# A minibinder against the response regulator Rcp1

The site on Rcp1, a bacterial response regulator, poses a mixed chemical problem. Aromatic and aliphatic side chains lie beside exposed backbone groups, with charged residues around the rim. A binder has to cover the greasy surface while giving any polar group it buries a substitute for water.

The target sequence is: MNSSPRRLLVVDDDADEVLFVENAFKGASTPIEIRHADNGEAALAAIRSFNPGLILLDLNMPGMDGRDVLRAIKGNDETCGYATVIFSSSEQRADIDACYRDNANAYVVKPRSSEGYRVLAENITRFWFETARL

The starting binder, 63 residues long, is: MKRYKFRAYYFKDGEEIPLYIYINTPGLTEEEAYELVREFVRLYLKSQGIDPDDLVKIESEEV

The two are predicted to dock like this:
């Protein structure tokens, strides 16, 4: 039986942000295992050890280049198949366009409210874990 | 099999903003994939405090 990997890797160096994300996804109706990486090297290692069904990758982190992590994921035959959604506070068109040129599966702007996080988490869970990967 | 890049455009502050979704749809027709993407985009807008009716259009491209 082929089982879907209901595993979410969150790549973000902001501990408060990670907590908001984890709480939002744990409240979703579908159980999701969540792992966190706070830098690019840890993220790349975690992809191999955790085999996530979805990666949420923060773009604009001090001391960490999310664009380089995205390119490393999508430029490697062993990892380019991992669905990678950029999850960033940046709304700049240049950032959005660049991530799509680097083969991001989607670019999602971080919500500004806890209600927004709850809506987003349920939406992502339904789309990426329950339907779009059929 | 077929892969699609979807381009959704929505209004925010007088600007048309793109949201792209790149997915594999081996078990879905294009129409089925379009409806899933439309639902995702509308809920995404809601999560941002944006009226889902500000979604302008969704275009698709087989890649």
């Amino acid at each position: 039986m082929n089982s879907s990997p209901r595993r979410l890797l969150v790549v973000d160096d902001d501990a408060d942000e990670v907590l908001f994300v984890e709480n939002a996804f744990k409240g979703a109706s579908t159980p999701i295992e969540i792992r966190h990486a706070d830098n690019g090297e840890a993220a790349l290692a975690a992809i191999r050890s955790f085999n996530p069904g979805l990666i949420l990758l923060d773009l604009n982190m001090p001391g960490m280049d999310g664009r380089d992590v995205l390119r490393a994921i999508k430029g490697n035959d062993e990892t380019c198949g991992y669905a990678t959604v950029i999850f960033s506070s940046s709304e700049q068109r240049a950032d959005i366009d660049a991530c799509y040129r680097d083969n991001a599966n989607a670019y999602v702007v971080k919500p500004r409210s806890s209600e927004g996080y709850r809506v987003l988490a349920e939406n992502i869970t339904r789309f990426w874990f329950e339907t779009a990967r059929l | 099999m077929k892969r699609y890049k979807f381009r959704a455009y929505y209004f925010k502050d007088g600007e048309e903003i793109p949201l792209y979704i790149y997915i594999n749809t081996p078990g879905l027709t294009e129409e089925e994939a379009y409806e899933l993407v439309r639902e995702f985009v509308r809920l995404y807008l809601k999560s941002q405090g944006i009226d889902p009716d500000d979604l302008v259009k969704i275009e698709s491209e087989e890649v």

All the structures and outcomes here are computed predictions, and none has been measured. Each variant is built from the running best and compared with it.

## The second strand and the helix face

The first variant combines L19→E and L36→F. The binder's L19, on its second strand, brushes target Y100 and Y107, while L36, on its helix, rests against target F127 and T131. Predicted affinity is far lower, and no reliable binding geometry emerges. A carboxylate near aromatic rings or an oversized side chain at 36 could be responsible.

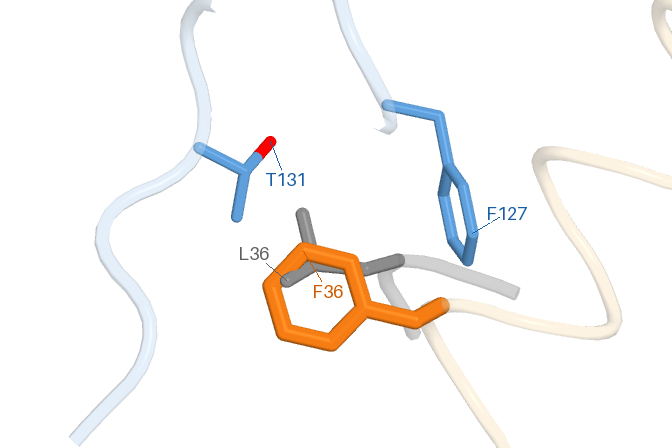
L36→F beside target F127 and T131, with the old side chain gray, the new one orange and the target's residues blue. Only one of the repeated predictions is pictured each time, with dashes for its possible hydrogen bonds; a bond that most other predictions lack is treated as absent in the text.

Next come Y22→P, L36→E and F40→Y. Strand residue Y22 makes a backbone-to-backbone hydrogen bond with target N105. On the helix, L36 covers target F127, and F40 lies against N123, I124 and F127. The result is a large predicted loss, with no dependable placement of the binder. Each mutation is suspect: proline lacks a backbone NH, glutamate brings charge to a greasy patch, and tyrosine adds a hydroxyl that needs a partner.

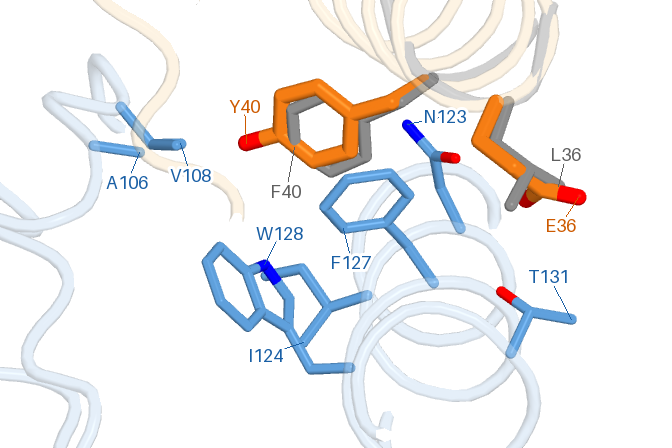
F40→Y and L36→E, laid onto the earlier design's pose, near target N123, F127 and T131.

Another variant carries P18→I, E39→D and F40→M. Strand residue P18 leans on target R93, helix residue E39 grazes target N123 and R126, and F40 meets target F127. The combination is predicted to be severely damaging. Its contacts are too uncertain to read, though methionine may replace a flat ring poorly, and aspartate tends to weaken helices.

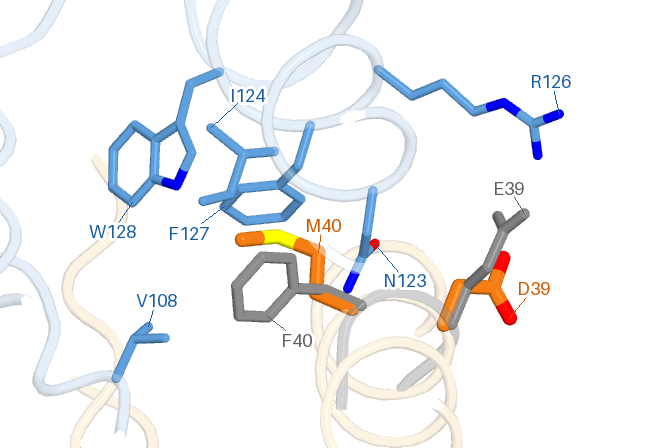
F40→M and E39→D, laid onto the earlier design's pose, near target N123, R126 and F127.

I17→V and L19→M alter the second strand, and P26→N alters a loop. Of the old residues only L19 reaches the target, lightly, at Y100 and Y107. Predicted affinity is essentially unchanged, so the starting design remains the running best. M19 keeps those light contacts, V17 skims target R93, N26 skims target R133, and binder L28 now meets target L134. These additions are probably too peripheral to matter.

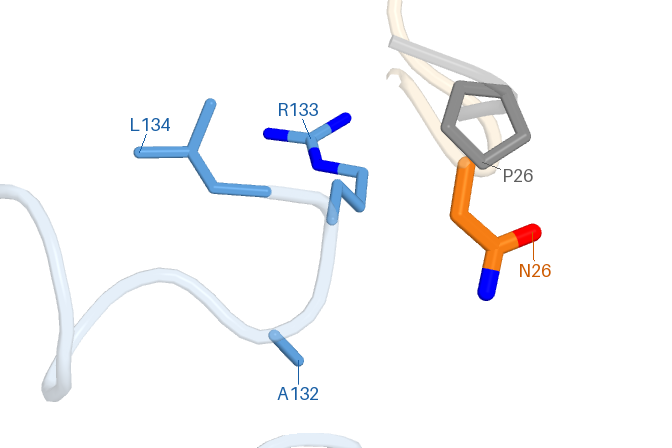
P26→N beside target A132, R133 and L134.

L36→M and F40→V change two helix residues that share target F127. This variant underperforms badly in silico and has no well-defined bound arrangement. Valine is short and branches close to the backbone, so it may leave a hollow where the ring was, although methionine's part cannot be separated out.

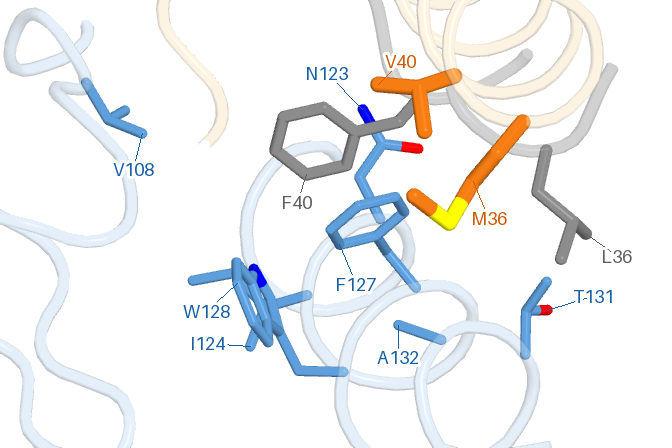
F40→V and L36→M among target N123, F127, W128 and T131.

E16→D comes with F40→S and Y44→R. Strand residue E16 just reaches target R93, and F40 sits against target N123 and F127. Y44, a helical turn further on, contacts target V108 and hydrogen-bonds to the backbone of V109. The predicted effect is strongly negative, and the binder's position is unresolved. Trading both rings for polar side chains plausibly strips the helix of much of its hydrophobic face.

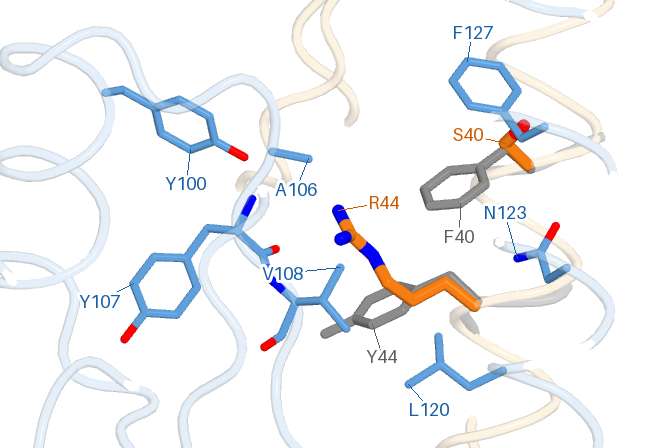
F40→S and Y44→R, laid onto the earlier design's pose, near target V108, N123 and F127.

F40→L and Y44→F replace the same rings, which face target F127 and V108 respectively, with hydrophobic side chains. Predicted affinity falls steeply, and no trustworthy complex results. Hydrophobicity alone therefore seems insufficient. The shape of F40, the hydroxyl of Y44, or both may be needed.

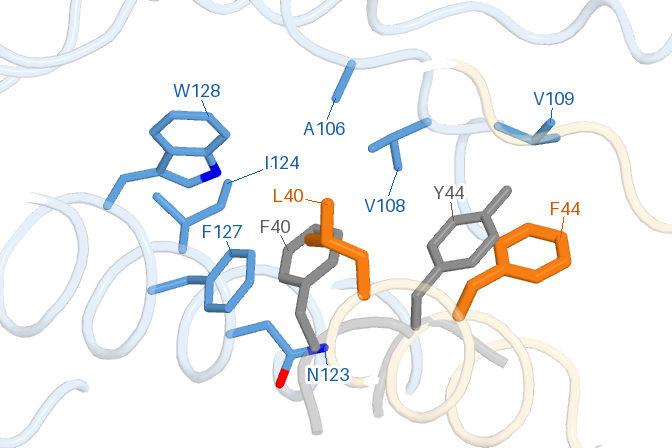
F40→L and Y44→F near target V108, V109, N123 and F127.

## The strand edge and its neighbours

E16→Y and I21→F on the strand accompany L43→E on the helix. E16 grazes target R93, I21 lies against target F127, and L43 against target N123. The set gives a predicted loss. Y16 forms a hydrogen bond with R93 that involves backbone, F21 adds target A106, binder F40 gains target V108, and E43 still meets N123. These contacts do not explain the loss, though partly burying the glutamate may carry a cost.

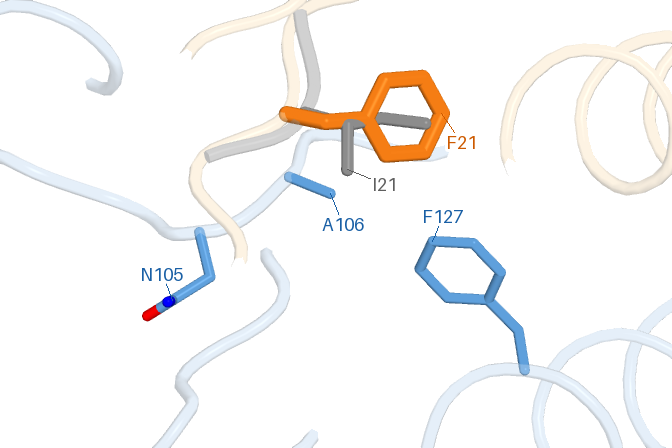
I21→F beside target N105, A106 and F127.

L19→M returns with S60→V. L19 lightly touches target Y100 and Y107, while S60, on the third strand, has no lasting target contact. The pair is predicted to be tolerated, with no real change, and is not carried forward. M19 behaves like leucine and V60 stays out of the interface, which probably accounts for the flat result.

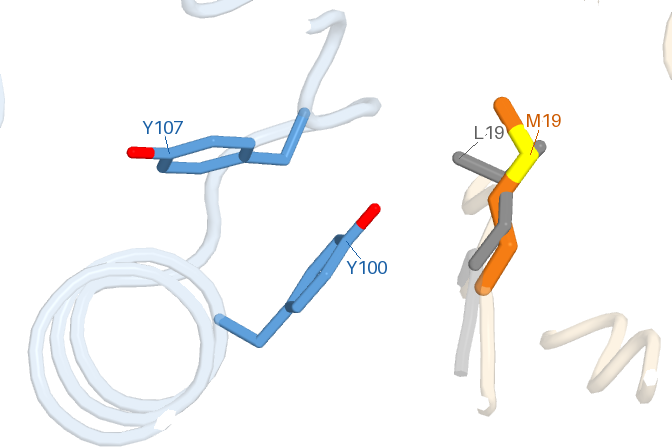
L19→M beside target Y100 and Y107.

Y22→K, I23→T and N24→P rewrite the stretch where the second strand becomes a loop. Y22 pairs with the backbone of target N105, I23 contacts target F127 and W128, and N24 has no steady partner. Predicted affinity is higher, and all three mutations enter the running best.

K22 preserves the backbone pairing. T23 largely withdraws, while P24 settles against target F127, W128 and T131. Along the strand, binder Y20 gains contact with target I96 and a hydrogen bond to D97, and binder I21 reaches target A106. Proline may stiffen the loop and seat the strand better, but no mutation here is tested alone.

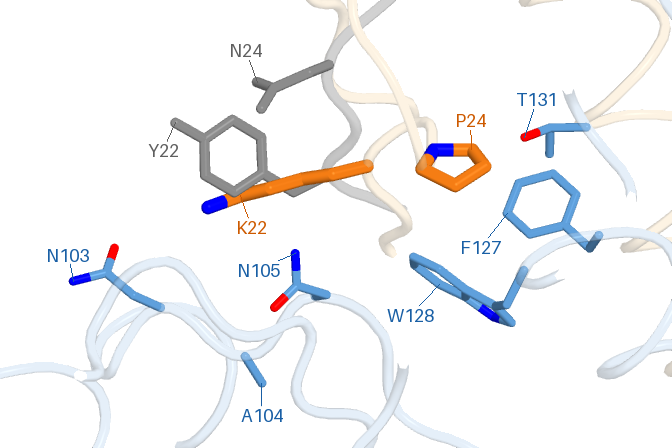
Y22→K and N24→P near target N105, F127, W128 and T131.

On this new background, L19→K is paired with L36→M. L19 now skims target Y107, and L36 touches target F127 and L134. The predicted loss is large. K19 hydrogen-bonds to the backbone of Y107 and M36 adds target T131, but binder Y20 and I21 lose their newly acquired contacts. The strand may shift, giving up more than the new bond supplies.

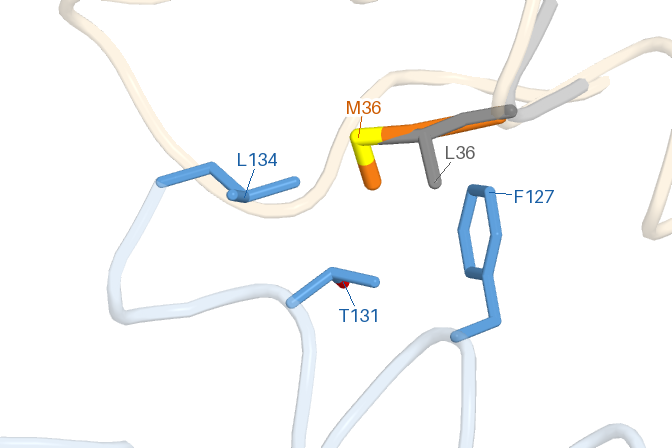
L36→M beside target F127, T131 and L134.

## The far end of the helix and the strand alongside

K22→L and S47→L follow. K22 holds the backbone pairing with target N105, and helix residue S47 fits against target G116, V119 and L120. The variant underperforms by a wide margin in silico, leaving no credible bound structure. Glycine lets a neighbouring helix approach closely, so leucine at 47 may not fit, although the change at 22 could contribute.

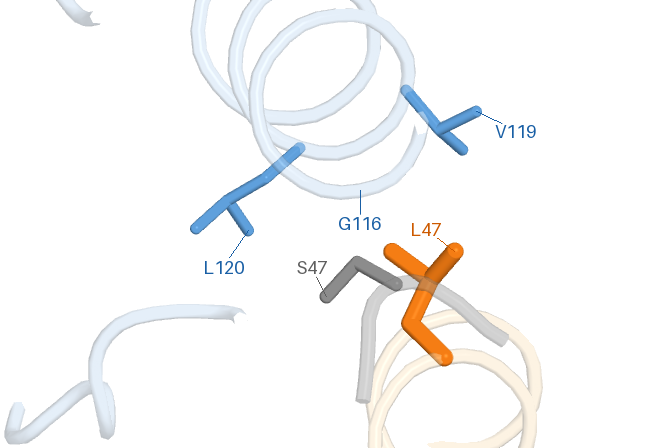
S47→L beside target G116, V119 and L120.

M1→S changes the binder's N-terminus, which has no steady target contact, and L43→N changes a helix residue lying against target N123. Together they are predicted to be advantageous, and both join the running best. S1 stays clear of the interface and N43 still meets N123. Binder K22 now also rests against target N105, while L36 releases target L134. A small neutral amide may suit this polar neighbour, but the contacts offer no clear explanation.

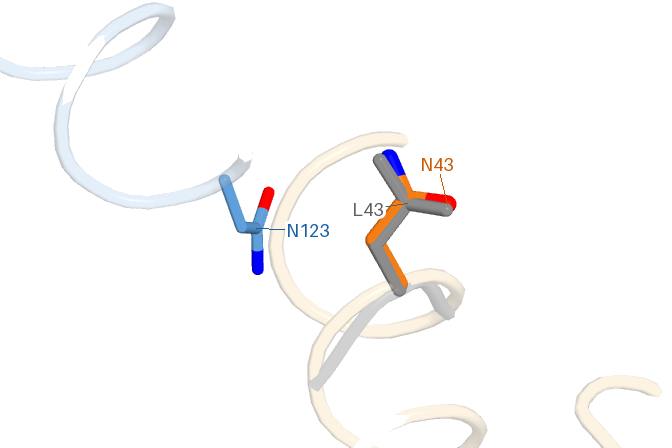
L43→N beside target N123.

The next pair is I21→L and K46→T. Strand residue I21 now nestles among target A106, F127 and W128, and helix residue K46 only grazes target V119. The predicted effect is negative. T46 sits more firmly against V119, but L21 retains only F127. Isoleucine's branching favors strands and may fit this spot best, consistent with the earlier loss in the variant carrying phenylalanine here.

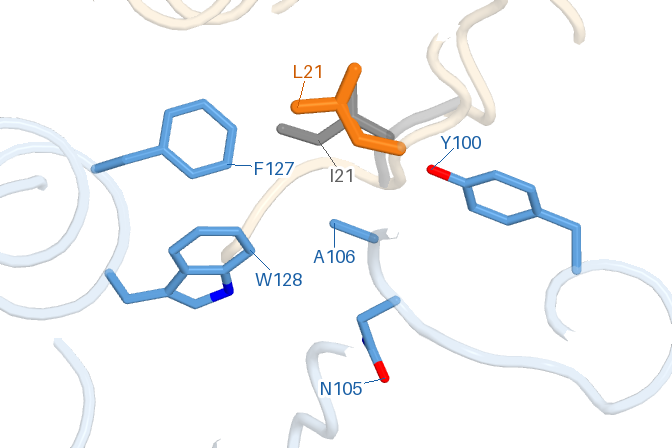
I21→L near target A106, F127 and W128.

## The charged rim and the helix

K12→Y is combined with Q48→W. K12, on the first strand, forms a salt bridge with target E91 but also lies near the like charge of R112. Helix residue Q48 contacts target V109 and hydrogen-bonds to its backbone. Predicted affinity is lower. W48 keeps those interactions and adds R112, whereas Y12 only skims E91 and R112. Losing the salt bridge may outweigh whatever the larger ring offers.

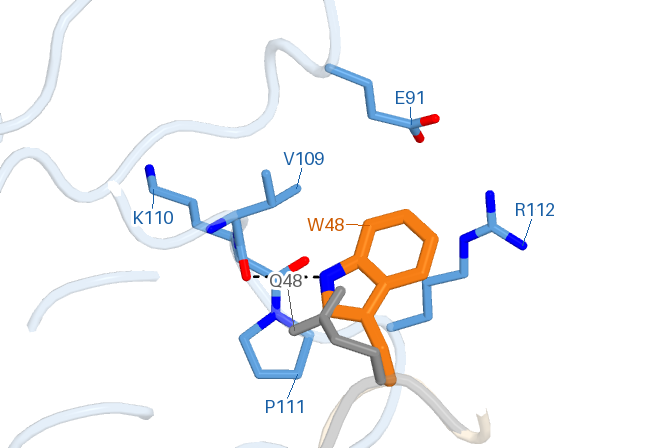
Q48→W near target E91, V109 and R112.

P18→D and L36→P replace a strand residue resting on target R93 and a helix residue covering target F127 and T131. The outcome is a large predicted loss. D18 forms a salt bridge with R93, P36 keeps leucine's partners and adds target L134, and binder K22 hydrogen-bonds to target N103. However, binder I21 loses target A106, K22 fits less snugly against target N105, and P24 trades target F127 for A83. Proline may distort the helix and displace the neighbouring strand and loop.

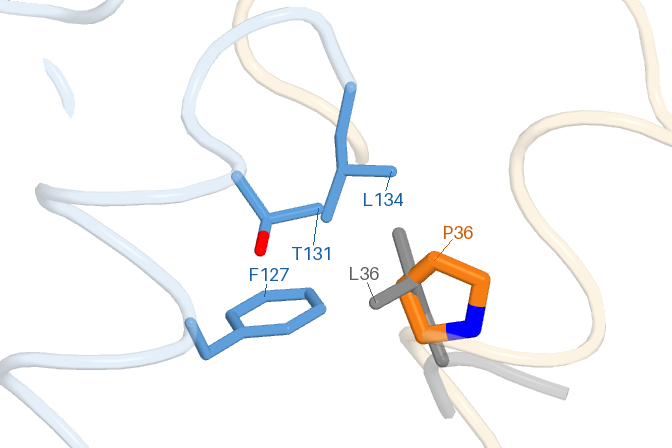
L36→P beside target F127, T131 and L134.

## The whole interface

The overall best design carries M1→S, Y22→K, I23→T, N24→P and L43→N. It far outperforms the starting design in silico, and its interface is predicted with confidence.

Its sequence is: SKRYKFRAYYFKDGEEIPLYIKTPTPGLTEEEAYELVREFVRNYLKSQGIDPDDLVKIESEEV

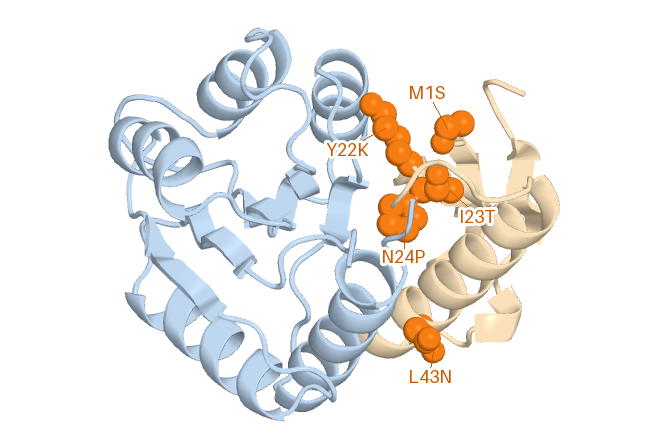
The final complex, with the target pale blue, the binder pale orange and the side chains that differ from the start as orange spheres.

The predictions favor a closely fitted hydrophobic cluster around target F127 and W128, made of binder I21, P24, L36, V37 and F40. Phenylalanine at 40 and leucine at 36 look especially worth keeping. Every variant that changes either suffers a large predicted loss, although neither is ever changed alone.

Beside this cluster, the favored strand pairs its backbone with target N105 through position 22 and lays Y20 against target I96 and Y100. The favored helix offers Y44 and Q48 to the backbone of target V109, a neutral N43 to target N123, and a small residue at 47 to target G116. At the rim, binder K12 and E39 form salt bridges with target E91 and R126, respectively.

The predictions argue against charge in the hydrophobic cluster, bulk at 47, and proline within the helix or at the pairing position 22. Extra contacts at the rim appear to be a poor trade whenever the central fit is disturbed.